A binder for this site has to solve a mixed chemical problem. The target, a bacterial thioredoxin family protein, presents a patch made of loops and short stretches of helix, where a tryptophan, a proline, cysteines and leucines lie among charged side chains and exposed backbone. Covering the greasy groups means pushing water away from their polar neighbors too, and those may then need new partners.

The target sequence is: MSPRSASRNTAPTGSQPAGERPPPIEVLWWEGCPSTERLLPVLRELLDELGLDFEATVRLREVKSDAEAEREKFAGSPTIRVRGREFQESGGPYRLTCRLYRLPDGRPSPLPDRDELKEFIAAELGASTSPHSNGGDDP

The starting binder is a nanobody with this sequence: QVQLVESGGGLVQAGGSLRLSCAASGITFEDNVMAWYRQDPGKQRALVARITIKGSTNYDDSVKGRFTISRDNAKNTVHLQMNSLKPEDTAVYYCNAFDGFVHVEYWGQGTQVTVSS

Backbone model:
């Protein structure tokens, strides 16, 4: 029985570590849905406020078929993942479609609430900006 | 009050061609992704071709190179040009519209296509 728990030799599974990782934010999208084009300017602004470079932080991944949507667990455009965690995970069905996000007041929207998305990104990436400290008079 | 009305189905010999048309009313046509589905007896409807609001297309592998979907936003119509037809293409063909802004899907009543050997 080979020791699969041989910790010292489990690191190399093939090529050398490149030292570069996939960007931490992935936006999965489908061309048939207009929402992603509207998301990107908002996301770029949010990342600027967080001191993050959009091109270094965000990877756009087009989903082109229902089979791919199933494999990627793509419940609709846009799907936003930060280090693999999905903002407002819907759970399916997985197919080429548009999705809705729930706003803080409960209304549906084709786009996430800006402040909720910013807070999610900051939390998942380890905030390097002004924290939401107290919730005093000014949020 | 939404209506999708298909036309152009019928009987054709293998190797022949048909052009399906779907006239839409009661929707904002340019905001809808349009598609053709087909249903074999005893099976669920399956996507044949899709055309987005920007004109990009998806085709089932079995029809690529033989079928062409197109849309005319001025006339509120979507078409399926079906060439090199095979007996396996025999099915009821349905027009489908998907409004991604309100997440609503509409269906026509279908048109029969029969391809004889």
């Amino acid at each position: 029985m080979s020791p699969r728990s041989a910790s010292r030799n489990t690191a190399p599974t093939g090529s050398q570590p490149a030292g570069e990782r996939p960007p931490p934010i992935e936006v999965l999208w489908w061309e048939g849905c207009p929402s992603t084009e509207r998301l990107l300017p908002v996301l770029r602004e949010l990342l600027d406020e967080l001191g993050l470079d959009f091109e270094a932080t965000v990877r756009l991944r087009e989903v082109k078929s229902d089979a791919e949507a199933e494999r990627e667990k793509f419940a609709g455009s846009p799907t936003i993942r930060v280090r693999g965690r999905e903002f407002q995970e819907s759970g399916g069905p997985y197919r080429l479609t548009c999705r809705l996000y729930r706003l803080p007041d409960g209304r549906p929207s084709p786009l996430p609430d800006r402040d909720e998305l910013k807070e999610f990104i900051a939390a998942e990436l380890g905030a390097s900006t002004s924290p939401h400290s107290n919730g005093g008079d000014d949020p | 009050q939404v209506q999708l009305v298909e036309s152009g189905g019928g009987l054709v010999q293998a190797g022949g061609s048909l052009r399906l048309s779907c006239a839409a009313s009661g929707i904002t046509f340019e905001d809808n992704v349009m598609a053709w589905y087909r249903q074999d007896p005893g099976k669920q409807r399956a996507l044949v071709a899709r055309i987005t609001i920007k004109g990009s297309t998806n085709y089932d592998d079995s029809v690529k190179g033989r079928f062409t979907i197109s849309r005319d936003n001025a006339k509120n119509t979507v078409h399926l040009q079906m060439n090199s037809l095979k007996p396996e293409d025999t099915a009821v063909y349905y027009c489908n519209a998907f409004d991604g802004f309100v997440h609503v899907e509409y269906w026509g009543q279908g048109t029969q296509v029969t391809v004889s050997s």

Residues are numbered sequentially along each chain, not by an antibody numbering scheme. All the structures and binding effects here are computed estimates, and none has been tested by experiment.

In the starting model, the nanobody uses all three of its binding loops. Val33 in CDR1 rests against the target's Trp30 and Gly32. From CDR2, Arg50 forms a salt bridge to the target's Asp66, while Ser56 and Asn58 supply hydrogen bonds. CDR3 lays Phe98, Phe101 and His103 across the target's Pro34 and the loop around its Cys98. Each variant is built on the best design so far, the incumbent, and compared with it.

Changing glycine 100 to valine in CDR3 leaves the nanobody a much weaker predicted binder. The glycine only grazes the target's Cys98, yet with valine there the model finds no reliable way to dock the two proteins. Glycine takes up little room and allows backbone angles that a branched residue resists, and either property could matter here.

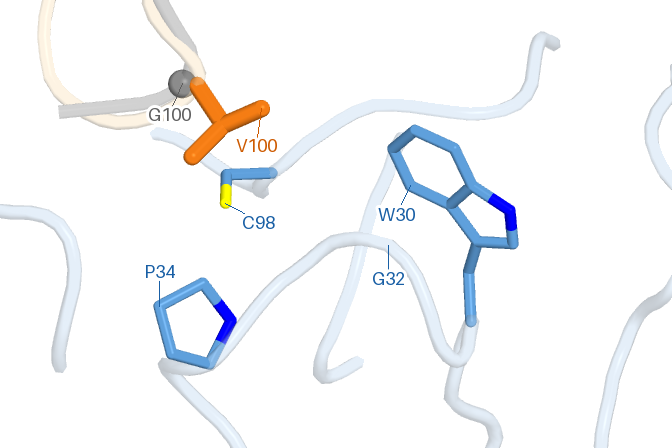
Glycine 100 to valine near the target's Trp30, Gly32, Pro34 and Cys98, with the old side chain in gray, the new one in orange and target residues in blue. In every panel, a dashed line is a polar contact in that particular model; some don't hold up in repeat predictions, and the text doesn't count them.

The next variant combines serine 56 to asparagine, phenylalanine 98 to tryptophan and phenylalanine 101 to proline, and its predicted affinity falls far below the incumbent's. Beforehand, Ser56 hydrogen bonds to the target's Glu31, Phe98 lies against its Cys98, and Phe101 covers its Pro34 and Arg38. Afterward there is no trustworthy pose to inspect, and the blame cannot be assigned to any one substitution.

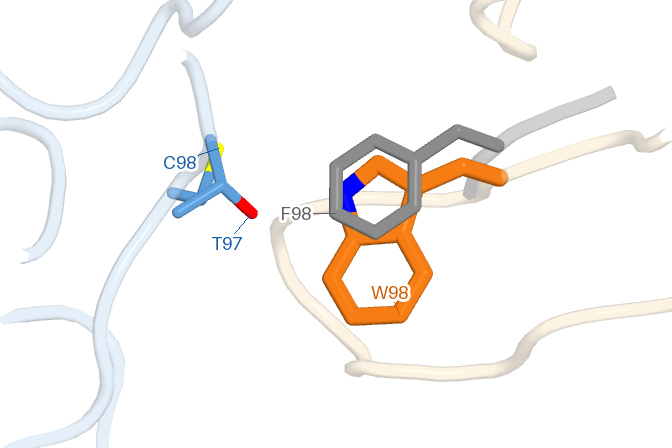
Phenylalanine 98 to tryptophan beside the target's Thr97 and Cys98.

With isoleucine 53 to leucine in place, the target is predicted to be engaged better than by the incumbent. Neither side chain keeps a steady hold on the target from this CDR2 position, so direct contacts do not explain the gain. The pose does shift, perhaps because moving the side chain's branch away from the backbone lets the loop settle differently. Leu53 is carried forward.

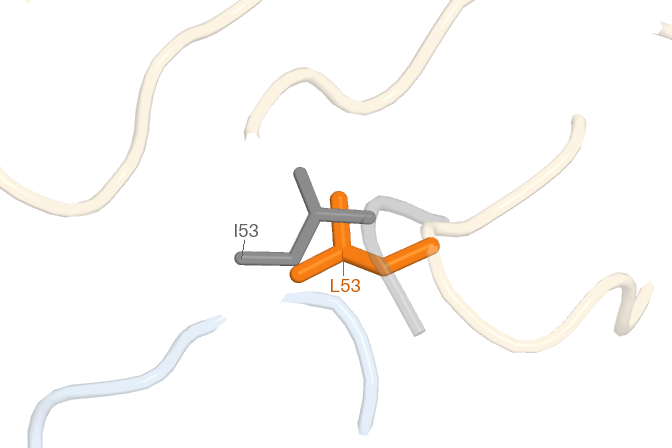
Isoleucine 53 to leucine, with no target residue close enough to be drawn.

The histidine 103 to tryptophan substitution severely compromises predicted affinity. In the incumbent's new pose, this CDR3 histidine sits against the target's Cys98 and Leu100. Tryptophan keeps both and reaches Arg99 as well, so the contacts alone would suggest the opposite result. The double ring may be too bulky to sit comfortably there.

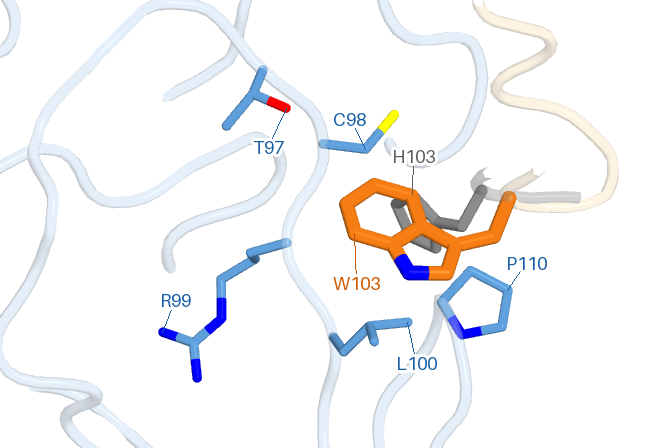
Histidine 103 to tryptophan among the target's Thr97, Cys98, Arg99, Leu100 and Pro110.

If valine 33 is changed to leucine, binding is expected to weaken sharply. Valine nestles against the target's Trp30 and Gly32, whereas the leucine variant yields no dependable complex. A target glycine lets the binder come right up to the backbone, and there may be no room for a longer hydrocarbon side chain.

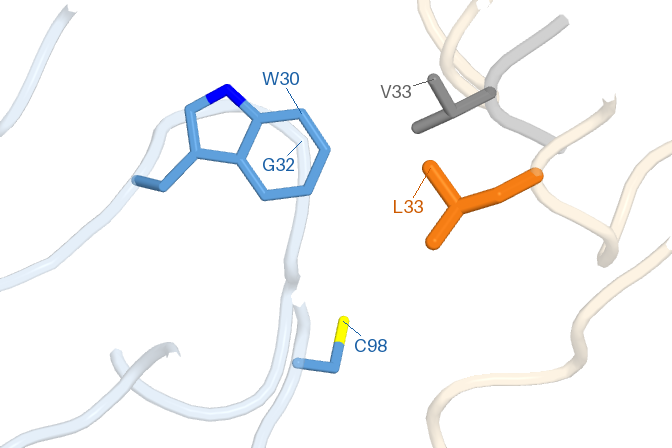
Valine 33 to leucine near the target's Trp30, Gly32 and Cys98.

Of the incumbent and the threonine 52 to glycine variant, the better predicted binder is the incumbent, by a wide margin. The threonine leans on the target's Gly32, while glycine merely brushes Glu31. The pose moves, and the binder's Lys54 picks up a salt bridge to the target's Glu37, which does not make up the loss. The small threonine side chain probably helps seat CDR2 on this target loop.

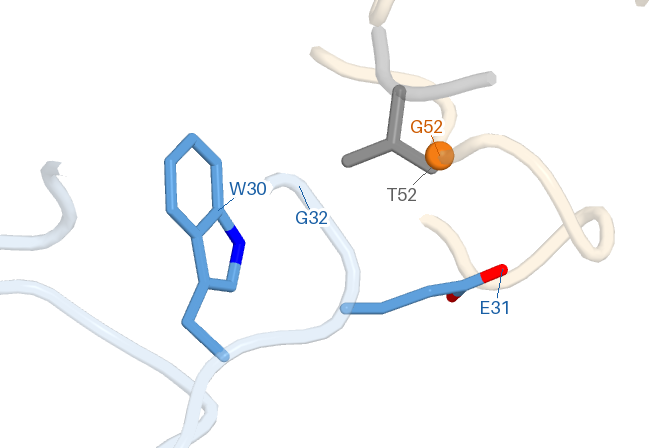
Threonine 52 to glycine beside the target's Trp30, Glu31 and Gly32.

Changing asparagine 58 to methionine makes for a far weaker binder in the predictions. The asparagine hydrogen bonds to the backbone of the target's Lys64, and the methionine variant has no convincing docked arrangement. A longer, nonpolar side chain cannot replace that bond and may be a poor match for this polar edge of the site.

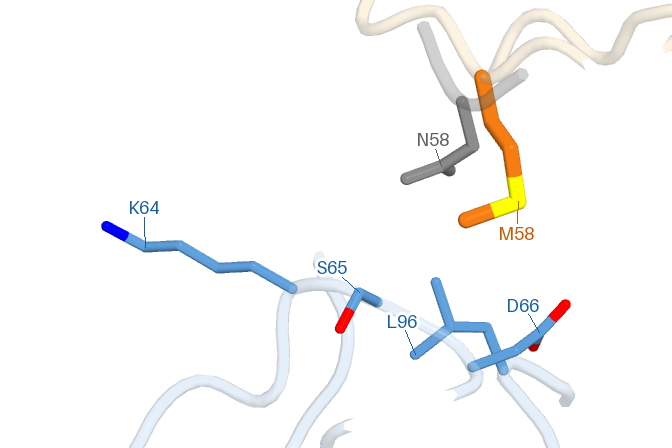
Asparagine 58 to methionine near the target's Lys64, Ser65, Asp66 and Leu96.

The variant with arginine 50 to glycine shows a steep drop in computed affinity. Arginine does two jobs, lying against the target's Trp30 and Leu96 while pairing its positive charge with Asp66. Glycine can do neither, and the model no longer settles on a pose. Packing and charge vanish together, so their separate worth is unknown.

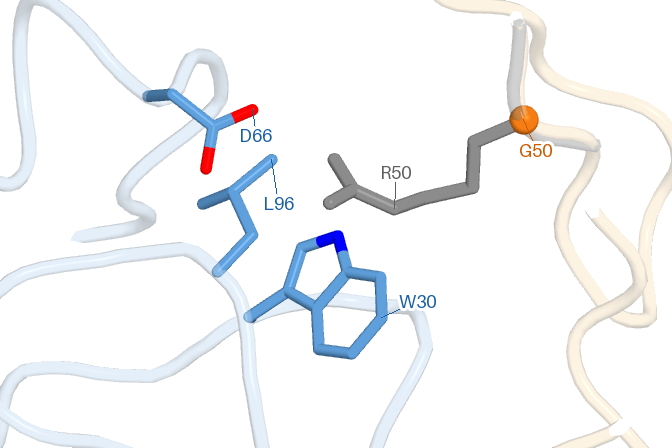
Arginine 50 to glycine, with the variant laid onto the earlier design's pose, near the target's Trp30, Asp66 and Leu96.

With valine 33 to asparagine, phenylalanine 101 to tyrosine and histidine 103 to phenylalanine in place together, the nanobody is predicted to engage the target better than the incumbent does. Asn33 keeps valine's contacts with the target's Trp30 and Gly32 and adds a hydrogen bond to the Gly32 backbone. Tyr101 lies on the target's Pro34, as phenylalanine did. Phe103 extends histidine's reach from the target's Cys98 and Leu100 to Arg99 and Pro110.

CDR2 gains contacts too: Thr52 now touches and hydrogen bonds to the target's Glu31, and Leu53 meets Pro34. This comparison cannot divide the credit among the three substitutions, and all are carried forward.

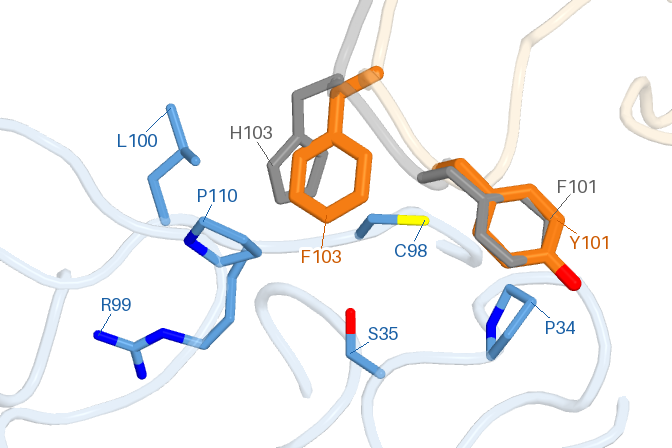
Histidine 103 to phenylalanine and phenylalanine 101 to tyrosine, with the target's Pro34, Ser35, Cys98, Arg99, Leu100 and Pro110.

The phenylalanine 98 to leucine substitution boosts predicted affinity. Leucine gives up the ring's contact with the target's Trp30 but stays against Thr97 and Cys98. Nearby, the binder's Gly100 and Tyr101 gain hydrogen bonds from their backbones to the target's Ser35, and Phe103 reaches the target's Cys33, although a salt bridge between the binder's Lys54 and the target's Glu37 is lost. The smaller side chain seems to let CDR3 sit closer. Leu98 joins the incumbent.

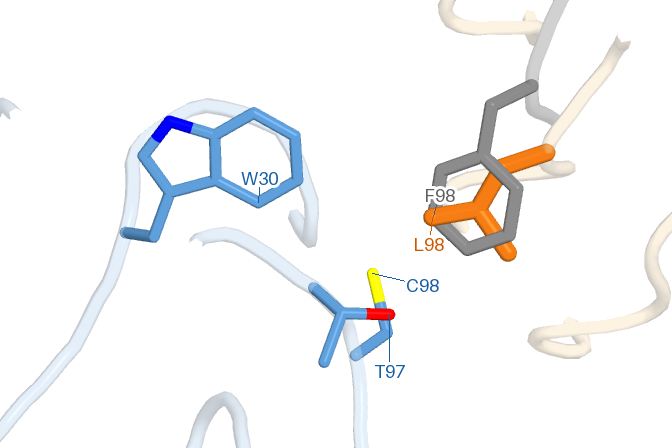
Phenylalanine 98 to leucine beside the target's Trp30, Thr97 and Cys98.

If glycine 100 is changed to tyrosine, binding is predicted to become much weaker. The glycine now makes a backbone-to-backbone hydrogen bond with the target's Ser35, and the tyrosine variant cannot be docked with any certainty. Such a bond needs the two chains close together, which probably leaves no space for a ring. Valine's earlier result fits the same reading.

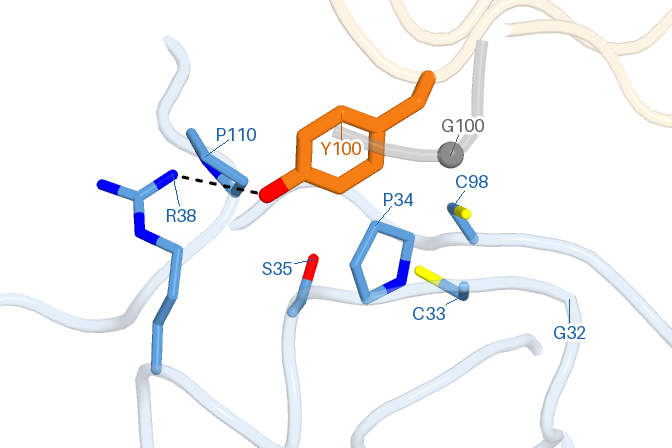
Glycine 100 to tyrosine among the target's Gly32, Cys33, Pro34, Ser35, Arg38, Cys98 and Pro110.

Between the incumbent and the leucine 53 to asparagine variant, the predictions strongly prefer the incumbent. Asparagine trades leucine's contact with the target's Pro34 for a hydrogen bond to the backbone of Gly32. An amide bonds well with water already, so the new bond may earn less than the nonpolar cover it replaces. Since isoleucine also trailed leucine, shape appears to count along with greasiness.

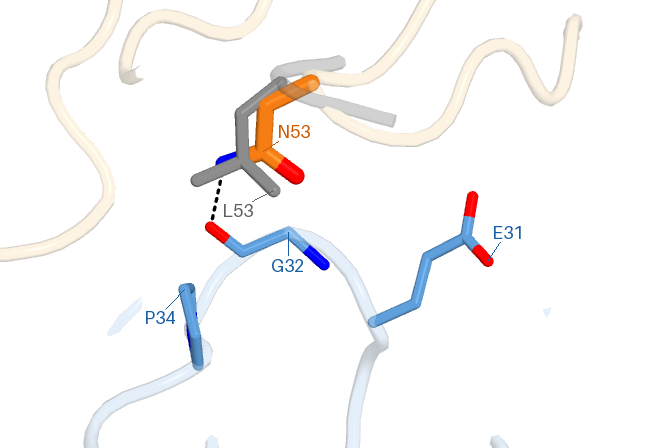
Leucine 53 to asparagine near the target's Glu31, Gly32 and Pro34.

Changing asparagine 58 to proline leaves a weaker predicted binder. In this incumbent the asparagine only skims the target's Lys64, Ser65, Asp66 and Leu96, and proline makes no lasting contact at all. The binder's Thr52 loses touch with the target's Trp30 while Leu98 gains it, hinting at a small rearrangement. Like methionine, proline removes a polar group from a polar neighborhood, and it may also distort the binder's backbone.

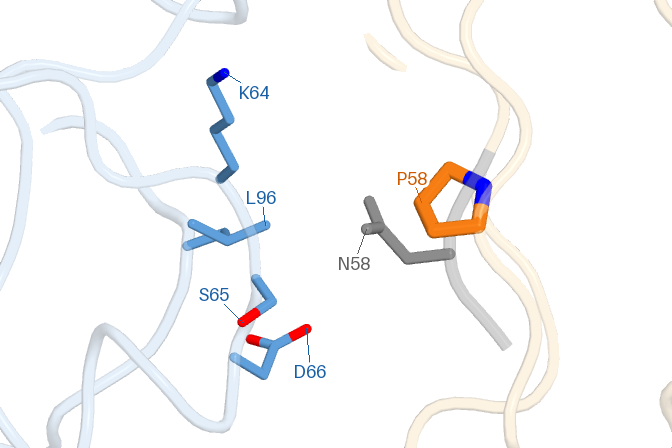
Asparagine 58 to proline near the target's Lys64, Ser65, Asp66 and Leu96.

In the leucine 98 to valine variant, modeled affinity is greatly decreased relative to the incumbent. The shorter valine loses steady contact with the target's Thr97 and Cys98. The bonds from the binder's Gly100 and Tyr101 to the target's Ser35 also disappear, as does Phe103's contact with Cys33. Position 98 apparently sets how CDR3 lies, with phenylalanine somewhat too large and valine too short or branched too near the backbone.

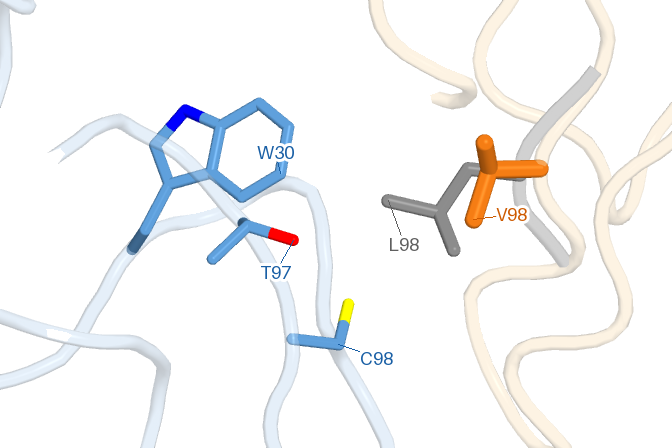
Leucine 98 to valine beside the target's Trp30, Thr97 and Cys98.

With tyrosine 101 to leucine in place, the target is predicted to be engaged about as well as by the incumbent. Both residues rest on the target's Pro34 and hydrogen bond to Ser35 through their own backbone. That bond needs no particular side chain, and leucine seems to cover the proline adequately without a ring or hydroxyl. With no gain, Tyr101 stays.

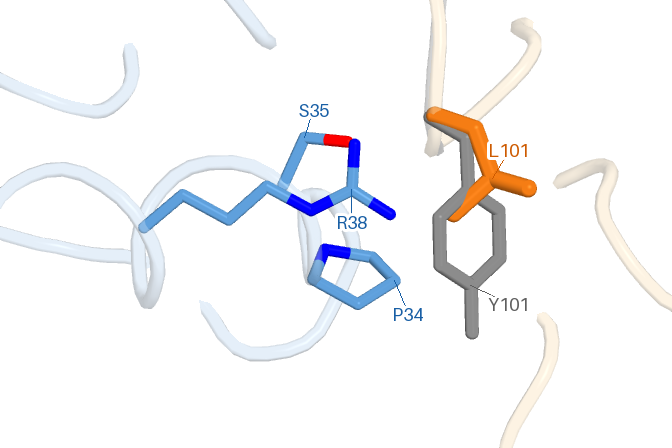
Tyrosine 101 to leucine near the target's Pro34, Ser35 and Arg38.

The phenylalanine 103 to methionine substitution lowers predicted affinity. Phenylalanine spans the target's Cys33, Ser35, Cys98, Arg99, Leu100 and Pro110, but methionine retains only Cys98, Leu100 and Pro110. The bonds from the binder's Gly100 and Tyr101 to Ser35 go as well. A rigid ring may brace CDR3 in a way that a flexible chain cannot, although tryptophan's earlier showing suggests a limit on its size.

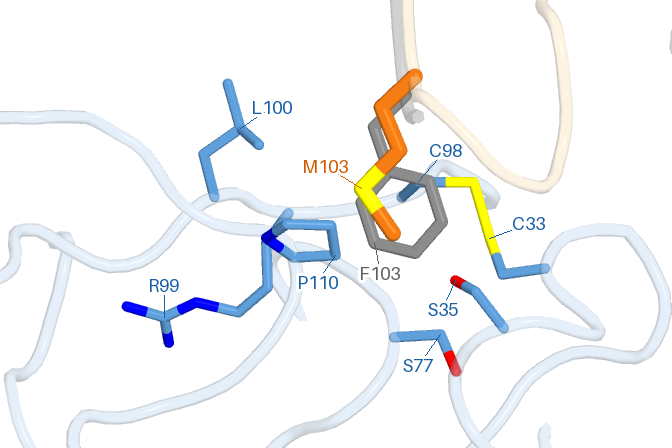
Phenylalanine 103 to methionine among the target's Cys33, Ser35, Ser77, Cys98, Arg99, Leu100 and Pro110.

If glycine 100 is changed to proline, the predictions have binding weakening drastically. Proline touches the target's Pro34 but loses the bond to Ser35, consistent with its having no backbone NH to donate. The binder's Tyr101 also lets go of Ser35, Leu98 slips from the target's Cys98 to Trp30, and Phe103 loses Cys33. The return of Lys54's salt bridge to the target's Glu37 does not compensate. As with valine and tyrosine, added bulk or restricted backbone angles seem poorly tolerated.

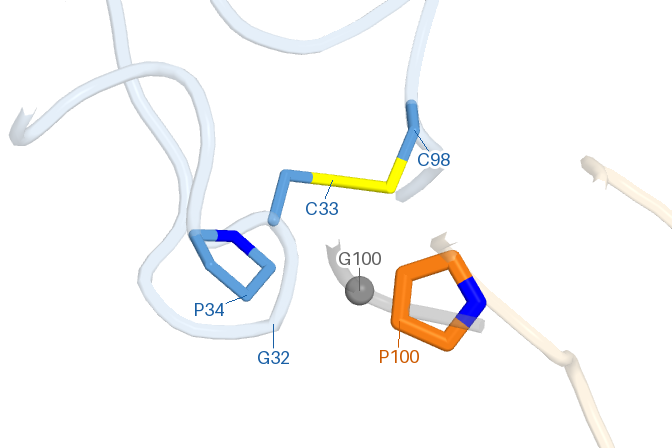
Glycine 100 to proline near the target's Gly32, Cys33, Pro34 and Cys98.

Of the incumbent and the asparagine 33 to valine variant, the incumbent is by far the better predicted binder. Valine still meets the target's Trp30 and Gly32 but cannot make the hydrogen bond to the Gly32 backbone. This reversal isolates one part of the earlier triple substitution and shows that Asn33 matters in the present design, probably because it gives a partner to a backbone group that valine merely covers.

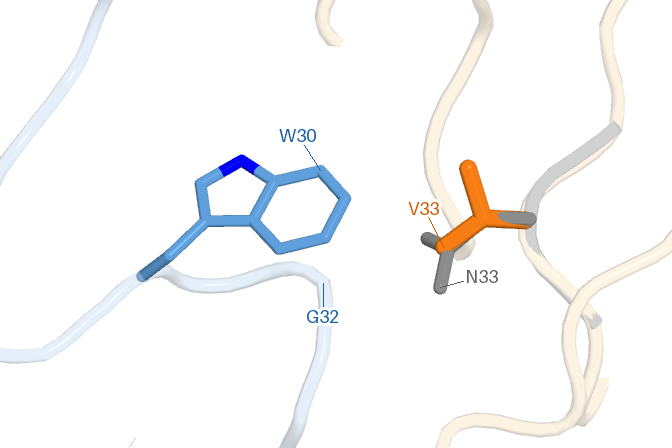
Asparagine 33 to valine beside the target's Trp30 and Gly32.

The best design overall carries valine 33 to asparagine, isoleucine 53 to leucine, phenylalanine 98 to leucine, phenylalanine 101 to tyrosine and histidine 103 to phenylalanine. It is predicted to bind far better than the starting nanobody, and its interface is modeled with confidence.

Its sequence is: QVQLVESGGGLVQAGGSLRLSCAASGITFEDNNMAWYRQDPGKQRALVARITLKGSTNYDDSVKGRFTISRDNAKNTVHLQMNSLKPEDTAVYYCNALDGYVFVEYWGQGTQVTVSS

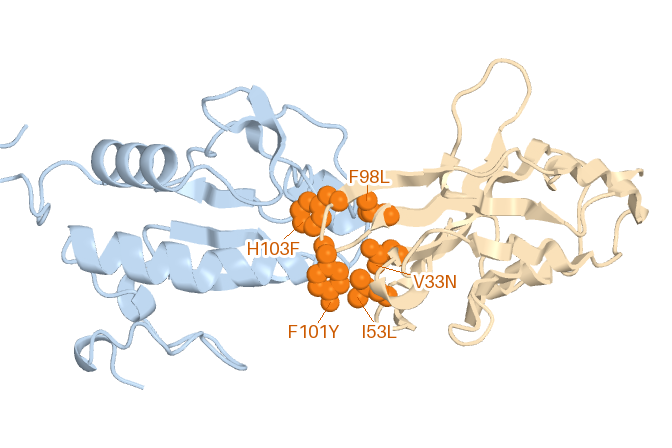
The final complex, with the target in pale blue, the binder in pale orange and the side chains that differ from the start as orange spheres.

The predictions favor a binder that fits closely around the target's stretch from Trp30 to Ser35 and its loop around Cys98. In CDR1 and CDR2, that means a compact hydrogen-bonding asparagine at 33 against the target's Gly32, an arginine at 50 spanning Trp30, Leu96 and Asp66, and a leucine at 53 on Pro34. The small hydroxyl side chains of Thr52 and Ser56 bond to the target's Glu31, though Ser56 was never varied alone, and polar asparagine beats both alternatives tried at 58.

In CDR3, the predictions favor a medium-sized leucine at 98, a glycine at 100 so that the backbone can reach the target's Ser35, and a phenylalanine at 103 bridging both target segments. Position 101 is more forgiving, accepting tyrosine or leucine over Pro34. They disfavor a side chain at 100, purely nonpolar residues at 33, valine at 98, tryptophan or methionine at 103, and stripping 50 or 52 down to glycine. They also warn against chasing an extra contact or salt bridge when it costs the close fit of the loops.